# Editing a nanobody against a GYD family protein

A helical surface rich in alanine poses an awkward chemical problem: its methyl groups offer little to grip, while the charged side chains among them are flexible and costly to strip of water. Such a site on a GYD family protein is the target of the nanobody followed here.

Target sequence: MPHYISLIRYTQQGAANIKESPKRLDAAKKAAKAAKGKVHSWFLTMGKYDAVIISEFPDDETAARFLLSTGAAGNVSTQTLKAFTEDEFRKIAGSL

Starting nanobody: QVQLVESGGGSVQAGGSLRLSCAASGQIDGNYAIGWFRQAPGKEREGVAALFVYWRVAYYADSVKGRFTVSLDNAKNTVYLQMNSLKPEDTALYYCAARNASSDDLLDPKNVQYWGQGTQVTVSA

Folding the sequences together gives this model.
């Protein structure tokens, strides 16, 4: 199942309402599971980005729809990388 | 504060279709799921379907999978339950419900925060 790494910044609105962020994260995890995806890891970060999320979704369209819906609420902005696991990378490299 | 108003109930023959509507008043943030519950005479209220509002991801009870579809019209702030291939055992009072999306079981009535008044669905053999 495809993996994704999302780099998160809180918007002004998201920062002002930061106390609601844990509940929004919990809801997002449940919604991801209902979409047949999974949030593997979530980290609060210090620096240019405010959080990093590692996730899986069944396909790119599902991932894109989920991430766009998350950002449309106006609490976070996201930048997302399509990611390959180490095992997937080894297969790709081995086929060269 | 969320208020929920159901409509669209009625009588239909087995194999028929109905569409229920749940109009929500007030703003539902992404922390809520909107769902449908039903109660047949002499039975406990059971969960039918739920929708994670922001993500528009649906979750269904096994008994209705493939027959029922939940959807959202964001412009009208209205959640729909399309019920196809109806069976007599689908006869019940159907309730719209709103609850916190972070709870584990969206189809468990114990975690519902807001209930609608209910709309009757009757499916004759």
């Amino acid at each position: 199942m495809p993996h994704y790494i999302s780099l998160i910044r809180y918007t002004q609105q998201g920062a002002a309402n930061i106390k609601e962020s844990p509940k929004r994260l919990d809801a997002a995890k449940k919604a991801a599971k209902a979409a047949k995806g999974k949030v593997h890891s979530w980290f609060l970060t210090m620096g240019k980005y405010d959080a990093v999320i590692i996730s899986e979704f069944p396909d790119d369209e599902t991932a894109a729809r989920f991430l766009l819906s998350t950002g449309a609420a106006g609490n976070v902005s996201t930048q997302t990388l399509k990611a390959f696991t180490e095992d997937e990378f080894r297969k790709i490299a081995g086929s060269l | 504060q969320v208020q929920l108003v159901e409509s669209g109930g009625g009588s239909v023959q087995a194999g028929g279709s109905l569409r229920l509507s749940c109009a929500a008043s007030g703003q539902i943030d992404g922390n809520y799921a909107i769902g449908w519950f039903r109660q047949a005479p002499g039975k406990e209220r059971e969960g039918v379907a739920a929708l994670f509002v922001y993500w528009r991801v649906a979750y269904y009870a096994d008994s209705v999978k493939g027959r029922f579809t939940v959807s959202l019209d964001n412009a009208k702030n209205t959640v729909y339950l399309q019920m196809n291939s109806l069976k007599p055992e689908d006869t019940a009072l159907y309730y719209c419900a709103a609850r916190n999306a972070s709870s584990d079981d969206l189809l468990d009535p114990k975690n519902v925060q807001y209930w609608g008044q209910g709309t009757q669905v009757t499916v004759s053999a």

Every structure and outcome below is a computed prediction, and none comes from an experiment. Residues are numbered sequentially along each chain, not by an antibody scheme. All edits are in the binder, and each mutant is made from and compared with the working design, the best so far. At the outset this is the starting nanobody, which has no reliable placement on the target.

## Mutant 1

Phe52Trp with Asp104Glu ranks lower than the starting nanobody. The edits enlarge an aromatic ring in CDR2 and lengthen an acid in CDR3. Neither design docks convincingly, so contacts cannot explain the drop.

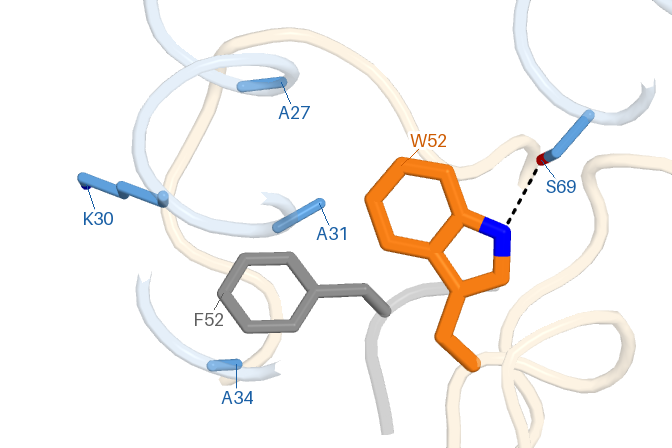
Phe52Trp is shown with the old side chain gray, the new one orange, and target Ala27, Lys30, Ala31, Ala34 and Ser69 blue. Throughout, dashed lines are the polar contacts of just the one model drawn; the text goes by what most predictions agree on, which may be fewer bonds.

## Mutant 2

Asn31Tyr and Tyr54Ser are together expected to hurt. CDR1 gains an aromatic ring and CDR2 loses one, and the binder's position remains uncertain.

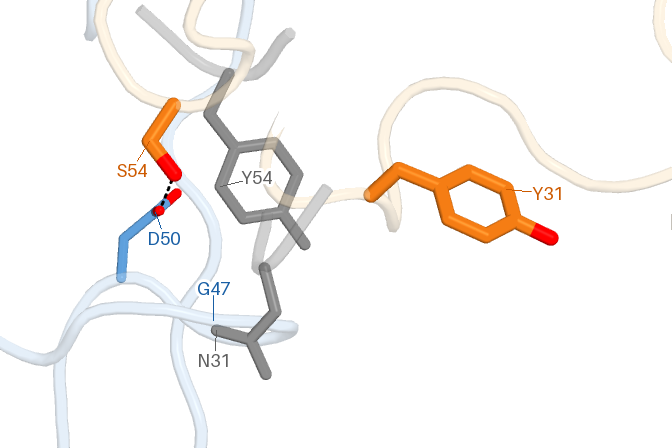
Tyr54Ser and Asn31Tyr appear with target Gly47 and Asp50, the old binder laid onto the new pose.

## Mutant 3

Phe52Ala with Ser103Arg is predicted to diminish binding. The pair cuts a CDR2 ring back to a methyl group and puts a long cation in CDR3, again without a dependable pose to interpret.

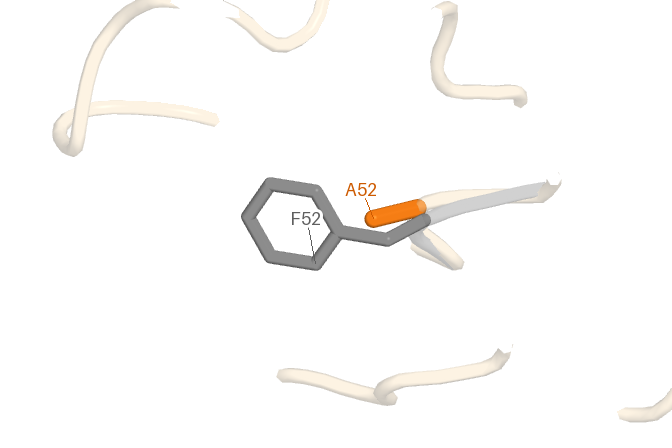
Phe52Ala is shown with the old binder laid onto the new pose and no target residue close enough to draw.

## Mutant 4

Trp55Phe plus Ser103Glu is inferior by the score. CDR2 gives up some ring surface and an indole hydrogen-bond donor, while CDR3 gains a negative charge. With docking unresolved, either edit could be responsible.

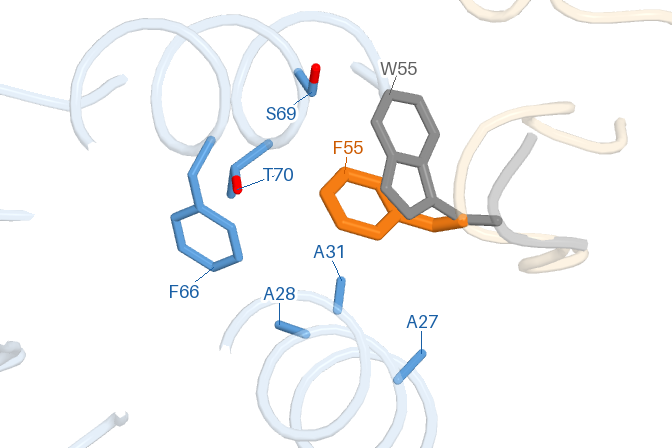
Trp55Phe appears with target Ala27, Ala28, Ala31, Phe66, Ser69 and Thr70, the old binder laid onto the new pose.

## Mutant 5

Gly30Thr with Phe52Leu ranks lower, leaving the starting nanobody as the working design. Threonine restricts the CDR1 backbone, and leucine keeps position 52 hydrophobic without its flat ring. No trustworthy interface emerges.

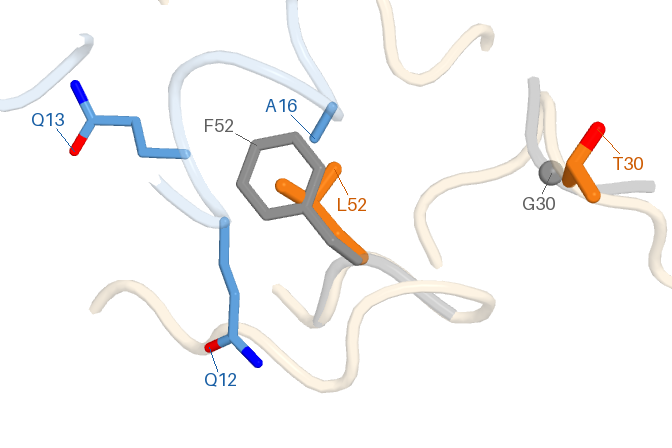
Phe52Leu and Gly30Thr appear with target Gln12, Gln13 and Ala16, the old binder laid onto the new pose.

## Mutant 6

Tyr54Met with Ser103Ala is predicted to boost binding greatly, and both edits enter the working design. A credible pose now appears, in which binder Met54 rests against target Ala73 and binder Ala103 grazes target Lys30. A flexible, nonpolar methionine plausibly fits an alanine surface better than a bulky phenol does, although the credit cannot be divided between the edits.

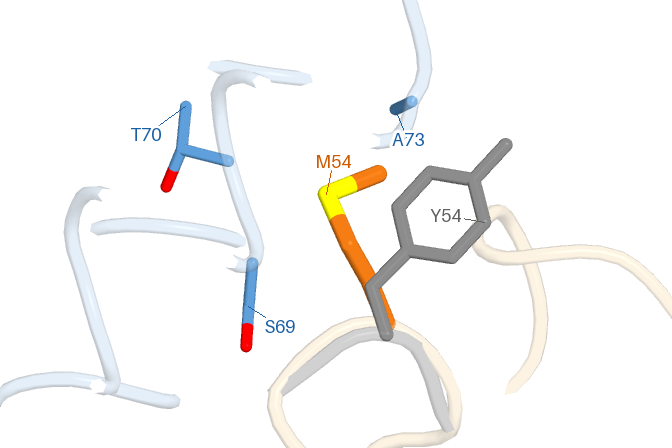
Tyr54Met is shown with target Ser69, Thr70 and Ala73.

## Mutant 7

Phe52Leu with Ala101Gly ranks far lower and is set aside. In the working design, binder Phe52 lies against target Lys30, Ala31 and Ala34, while binder Ala101 lightly meets target Ala27 and Lys30. The mutant has no reliable pose. Leucine may cover the helix less well than a ring, or glycine may loosen CDR3.

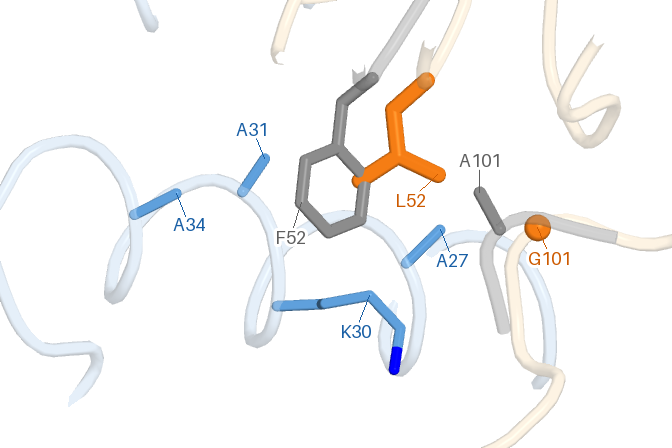
Phe52Leu and Ala101Gly are shown with target Ala27, Lys30, Ala31 and Ala34.

## Mutant 8

Asn31Asp and Arg56Leu leave the ranking essentially unchanged and are not kept. Binder residue 31 only brushes target Arg24, whether as amide or acid, and binder residue 56 makes no lasting contact in either form. Placing opposite charges near each other does not by itself ensure a salt bridge.

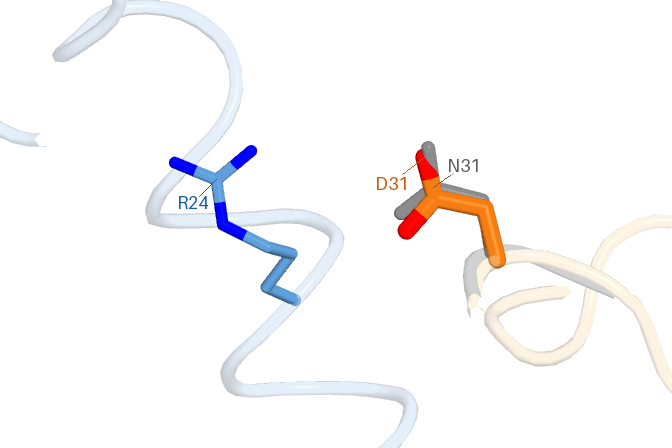
Asn31Asp is shown with target Arg24.

## Mutant 9

Phe52Tyr with Ser102Phe is expected to hurt and is dropped. Binder residue 52 trades target Lys30, Ala31 and Ala34 for Ala27. Binder Ser102 packs against target Lys23 and makes a backbone hydrogen bond to target Lys30, whereas Phe102 lies on target Arg24 and Ala27.

The pose shifts as well. Binder Asn31 gains hydrogen bonds to target Asn75 and the Ala73 backbone, and binder Met54 moves from target Ala73 to Thr70. Binder Val57 leaves target Ala35, and binder Asp104 loses its salt bridge to target Lys30. The added bulk may force an arrangement whose gains do not repay its losses.

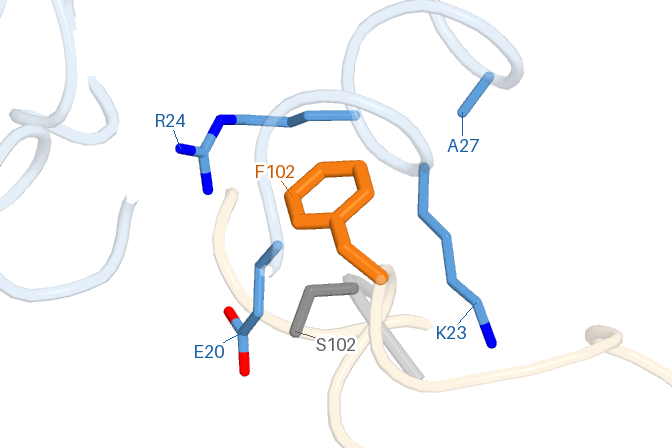
Ser102Phe appears with target Glu20, Lys23, Arg24 and Ala27, the old binder laid onto the new pose.

## Mutant 10

Gly30Lys with Asn31Asp is superior by the score and becomes the working design. Binder Lys30 reaches target Ala73, where glycine has no persistent contact, and binder Asp31 turns a glancing contact with target Arg24 into a salt bridge. The bridge between binder Asp104 and target Lys30 is lost. Because Asn31Asp forms no bridge in mutant 8, the neighboring lysine may help position the acid.

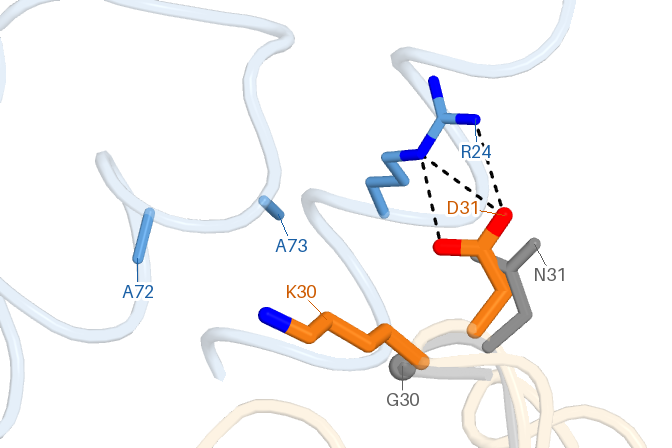
Asn31Asp and Gly30Lys are shown with target Arg24, Ala72 and Ala73.

## Mutant 11

Ile34Met and Gln113Asp are together expected to help, and both are carried forward. One removes a side-chain branch in CDR1 and the other adds a negative charge in CDR3. Neither position steadily touches the target before or after, so the contacts leave this gain unexplained.

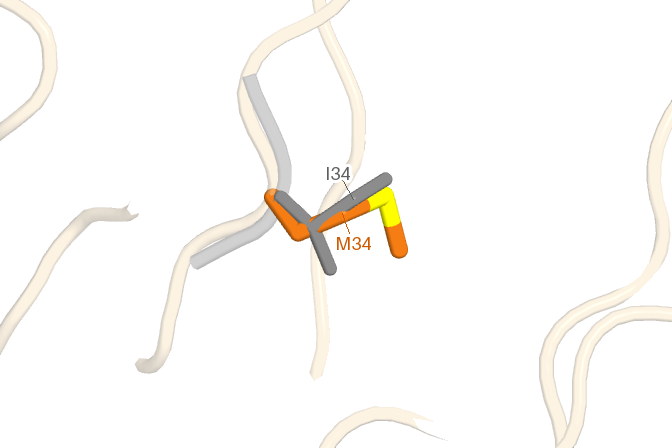
Ile34Met is shown with no target residue close enough to draw.

## Mutant 12

Phe52Trp with Ser102Phe is predicted to diminish binding sharply. In the working design, binder Phe52 covers target Lys30 and Ala31, and binder Ser102 engages target Lys23 and Lys30. The mutant cannot be placed with confidence, perhaps because one or both larger side chains crowd this helix.

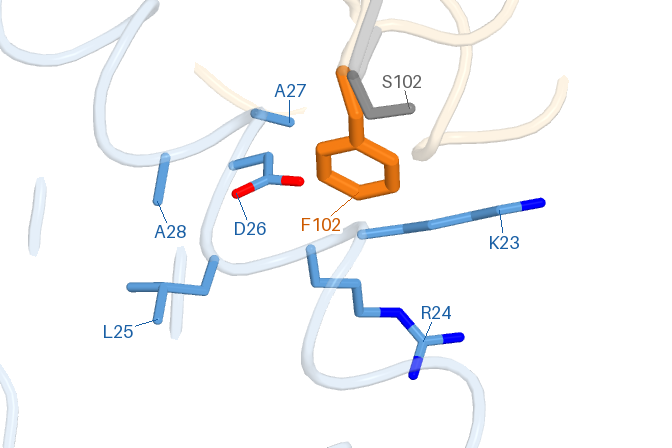
Ser102Phe appears with target Lys23 through Ala28, the mutant laid onto the earlier design's pose.

## Mutant 13

Ala58Asn with Ala101Asn ranks far lower. Binder Ala58 skims target Ala34, and binder Ala101 skims target Ala27 and Lys30, but with two asparagines the pose becomes uncertain. A light contact may still mark a spot with little room for a larger, polar group.

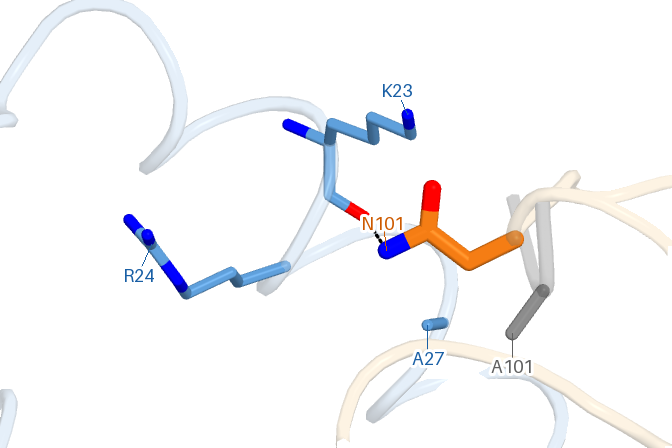
Ala101Asn is shown with target Lys23, Arg24 and Ala27.

## Mutant 14

Asp31Glu plus Ser102Asn is markedly inferior by the score. Binder Glu31 retains both the packing and the salt bridge with target Arg24. Binder Asn102 keeps the backbone hydrogen bond to target Lys30 but leans on target Ala27 instead of Lys23. Longer side chains may fit less well, though such modest contact changes hardly account for so large a fall.

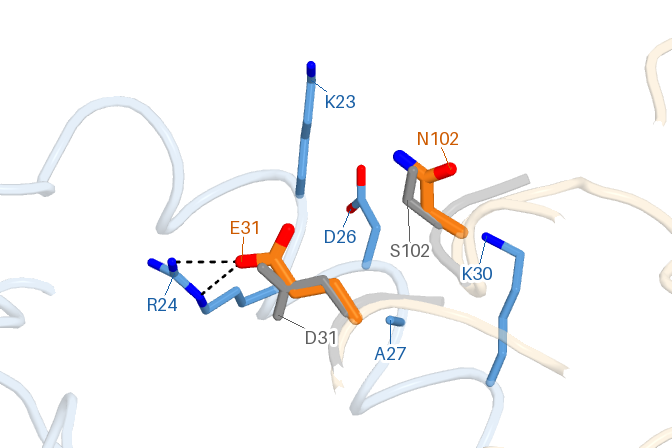
Ser102Asn and Asp31Glu are shown with target Lys23, Arg24, Asp26, Ala27 and Lys30.

## Mutant 15

Asp31Gly with Val57Ala is expected to hurt badly. The first edit deletes the carboxylate that pairs with target Arg24, and the second trims the side chain covering target Ala34 and Ala35. No dependable pose remains, which suggests that at least one of these contacts helps anchor the binder.

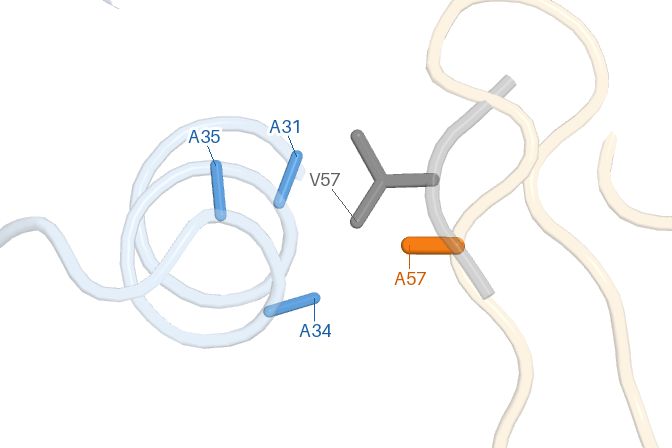
Val57Ala is shown with target Ala31, Ala34 and Ala35.

## Mutant 16

Asp31Glu with Ser102Leu ranks far below the working design. Binder Glu31 loses its hold on target Arg24. Binder Leu102 spreads over target Lys23, Asp26, Ala27 and Lys30 but lacks the backbone hydrogen bond that serine makes. Elsewhere, binder Tyr32 and Phe52 gain packing against target Ala27 and Ala34, respectively, and binder Asn100 gains a backbone hydrogen bond to target Lys23.

Broader contact is therefore no guarantee of a higher rank. The lost polar bonds may matter, but mutant 14 keeps them and also falls steeply, so larger side chains at 31 or 102 are the shared suspect.

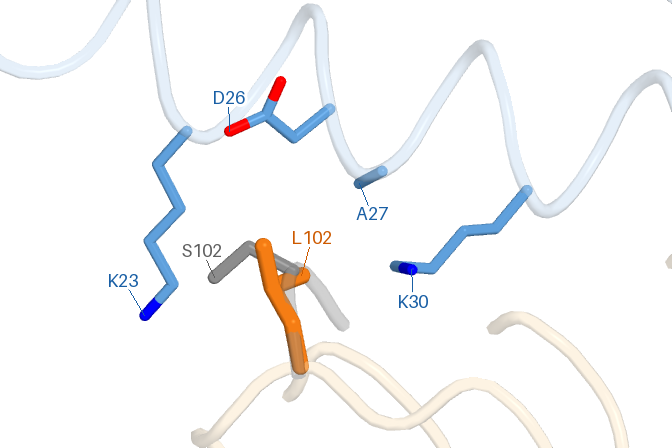
Ser102Leu is shown with target Lys23, Asp26, Ala27 and Lys30.

## Mutant 17

Lys30Gly with Arg99Leu is predicted to diminish binding. Binder Lys30 by now only grazes target Ala72, and glycine loses even that, while binder residue 99 has no stable contact either way. Binder Asp31 also stops packing against target Arg24. This fits a supporting role for the lysine, though an effect of Arg99Leu cannot be excluded.

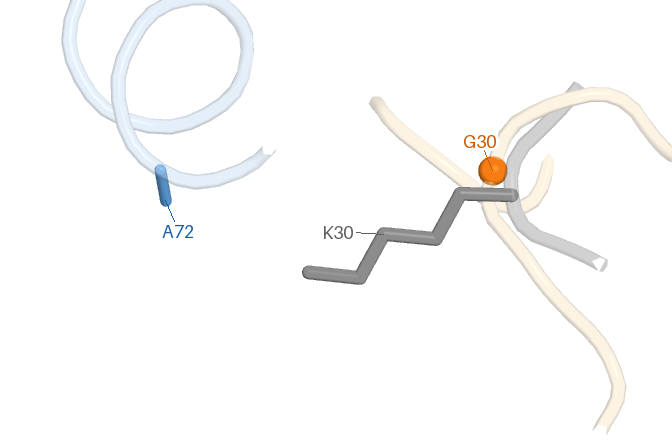
Lys30Gly is shown with target Ala72.

## Mutant 18

Phe52Trp with Asp104Asn is far inferior by the score. Before the edits, binder Phe52 sits on target Lys30 and Ala31, and binder Asp104 scarcely reaches target Lys30. Afterward the placement is unreliable. All three mutants carrying Phe52Trp rank lower, which points to the larger ring, although the lost charge may contribute.

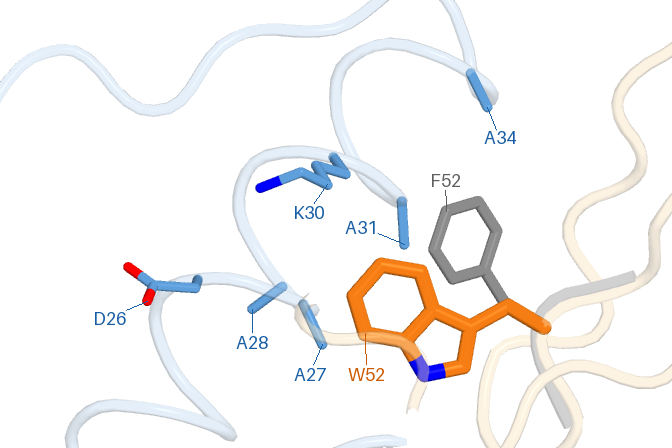
Phe52Trp appears with target Asp26, Ala27, Ala28, Lys30, Ala31 and Ala34, the mutant laid onto the earlier design's pose.

## The final design

The best design overall is mutant 11, which ranks far above the start and has a confidently predicted interface. It carries Gly30Lys, Asn31Asp, Ile34Met, Tyr54Met, Ser103Ala and Gln113Asp.

Final sequence: QVQLVESGGGSVQAGGSLRLSCAASGQIDKDYAMGWFRQAPGKEREGVAALFVMWRVAYYADSVKGRFTVSLDNAKNTVYLQMNSLKPEDTALYYCAARNASADDLLDPKNVDYWGQGTQVTVSA

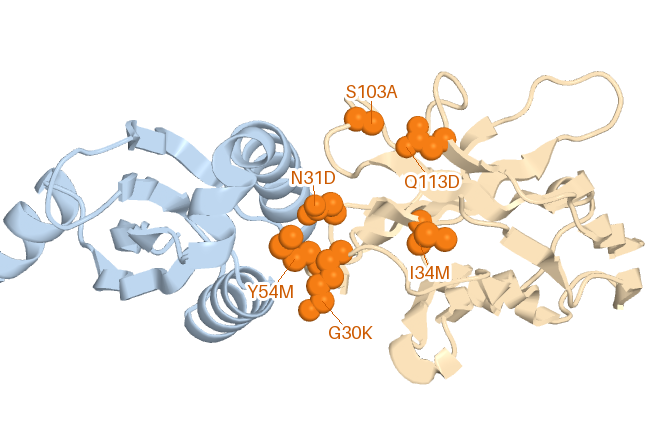
The whole final complex shows the target in pale blue and the binder in pale orange, with side chains that differ from the start as orange spheres.

## What this target wants from a binder

The predictions favor a hydrophobic CDR2 spread over the target's alanines. Binder Trp55 lies against target Ala27, Ala28, Ala31, Phe66 and Ser69 and hydrogen-bonds to target Thr70. Around it, binder Phe52 covers target Lys30 and Ala31, binder Met54 meets target Ala73, and binder Val57 covers target Ala34 and Ala35.

At the charged edge, they favor short polar residues: binder Asp31 paired with target Arg24, possibly aided by binder Lys30, and binder Ser102 set against target Lys23 with a backbone hydrogen bond to target Lys30. Alanine appears to suit binder positions 58, 101 and 103.

The predictions disfavor replacing binder Phe52, enlarging residues 31 or 102, trimming Trp55 or Val57, removing the acid at 31, and putting asparagine at 58 and 101. Since every mutant carries two edits, each single-position preference remains an inference.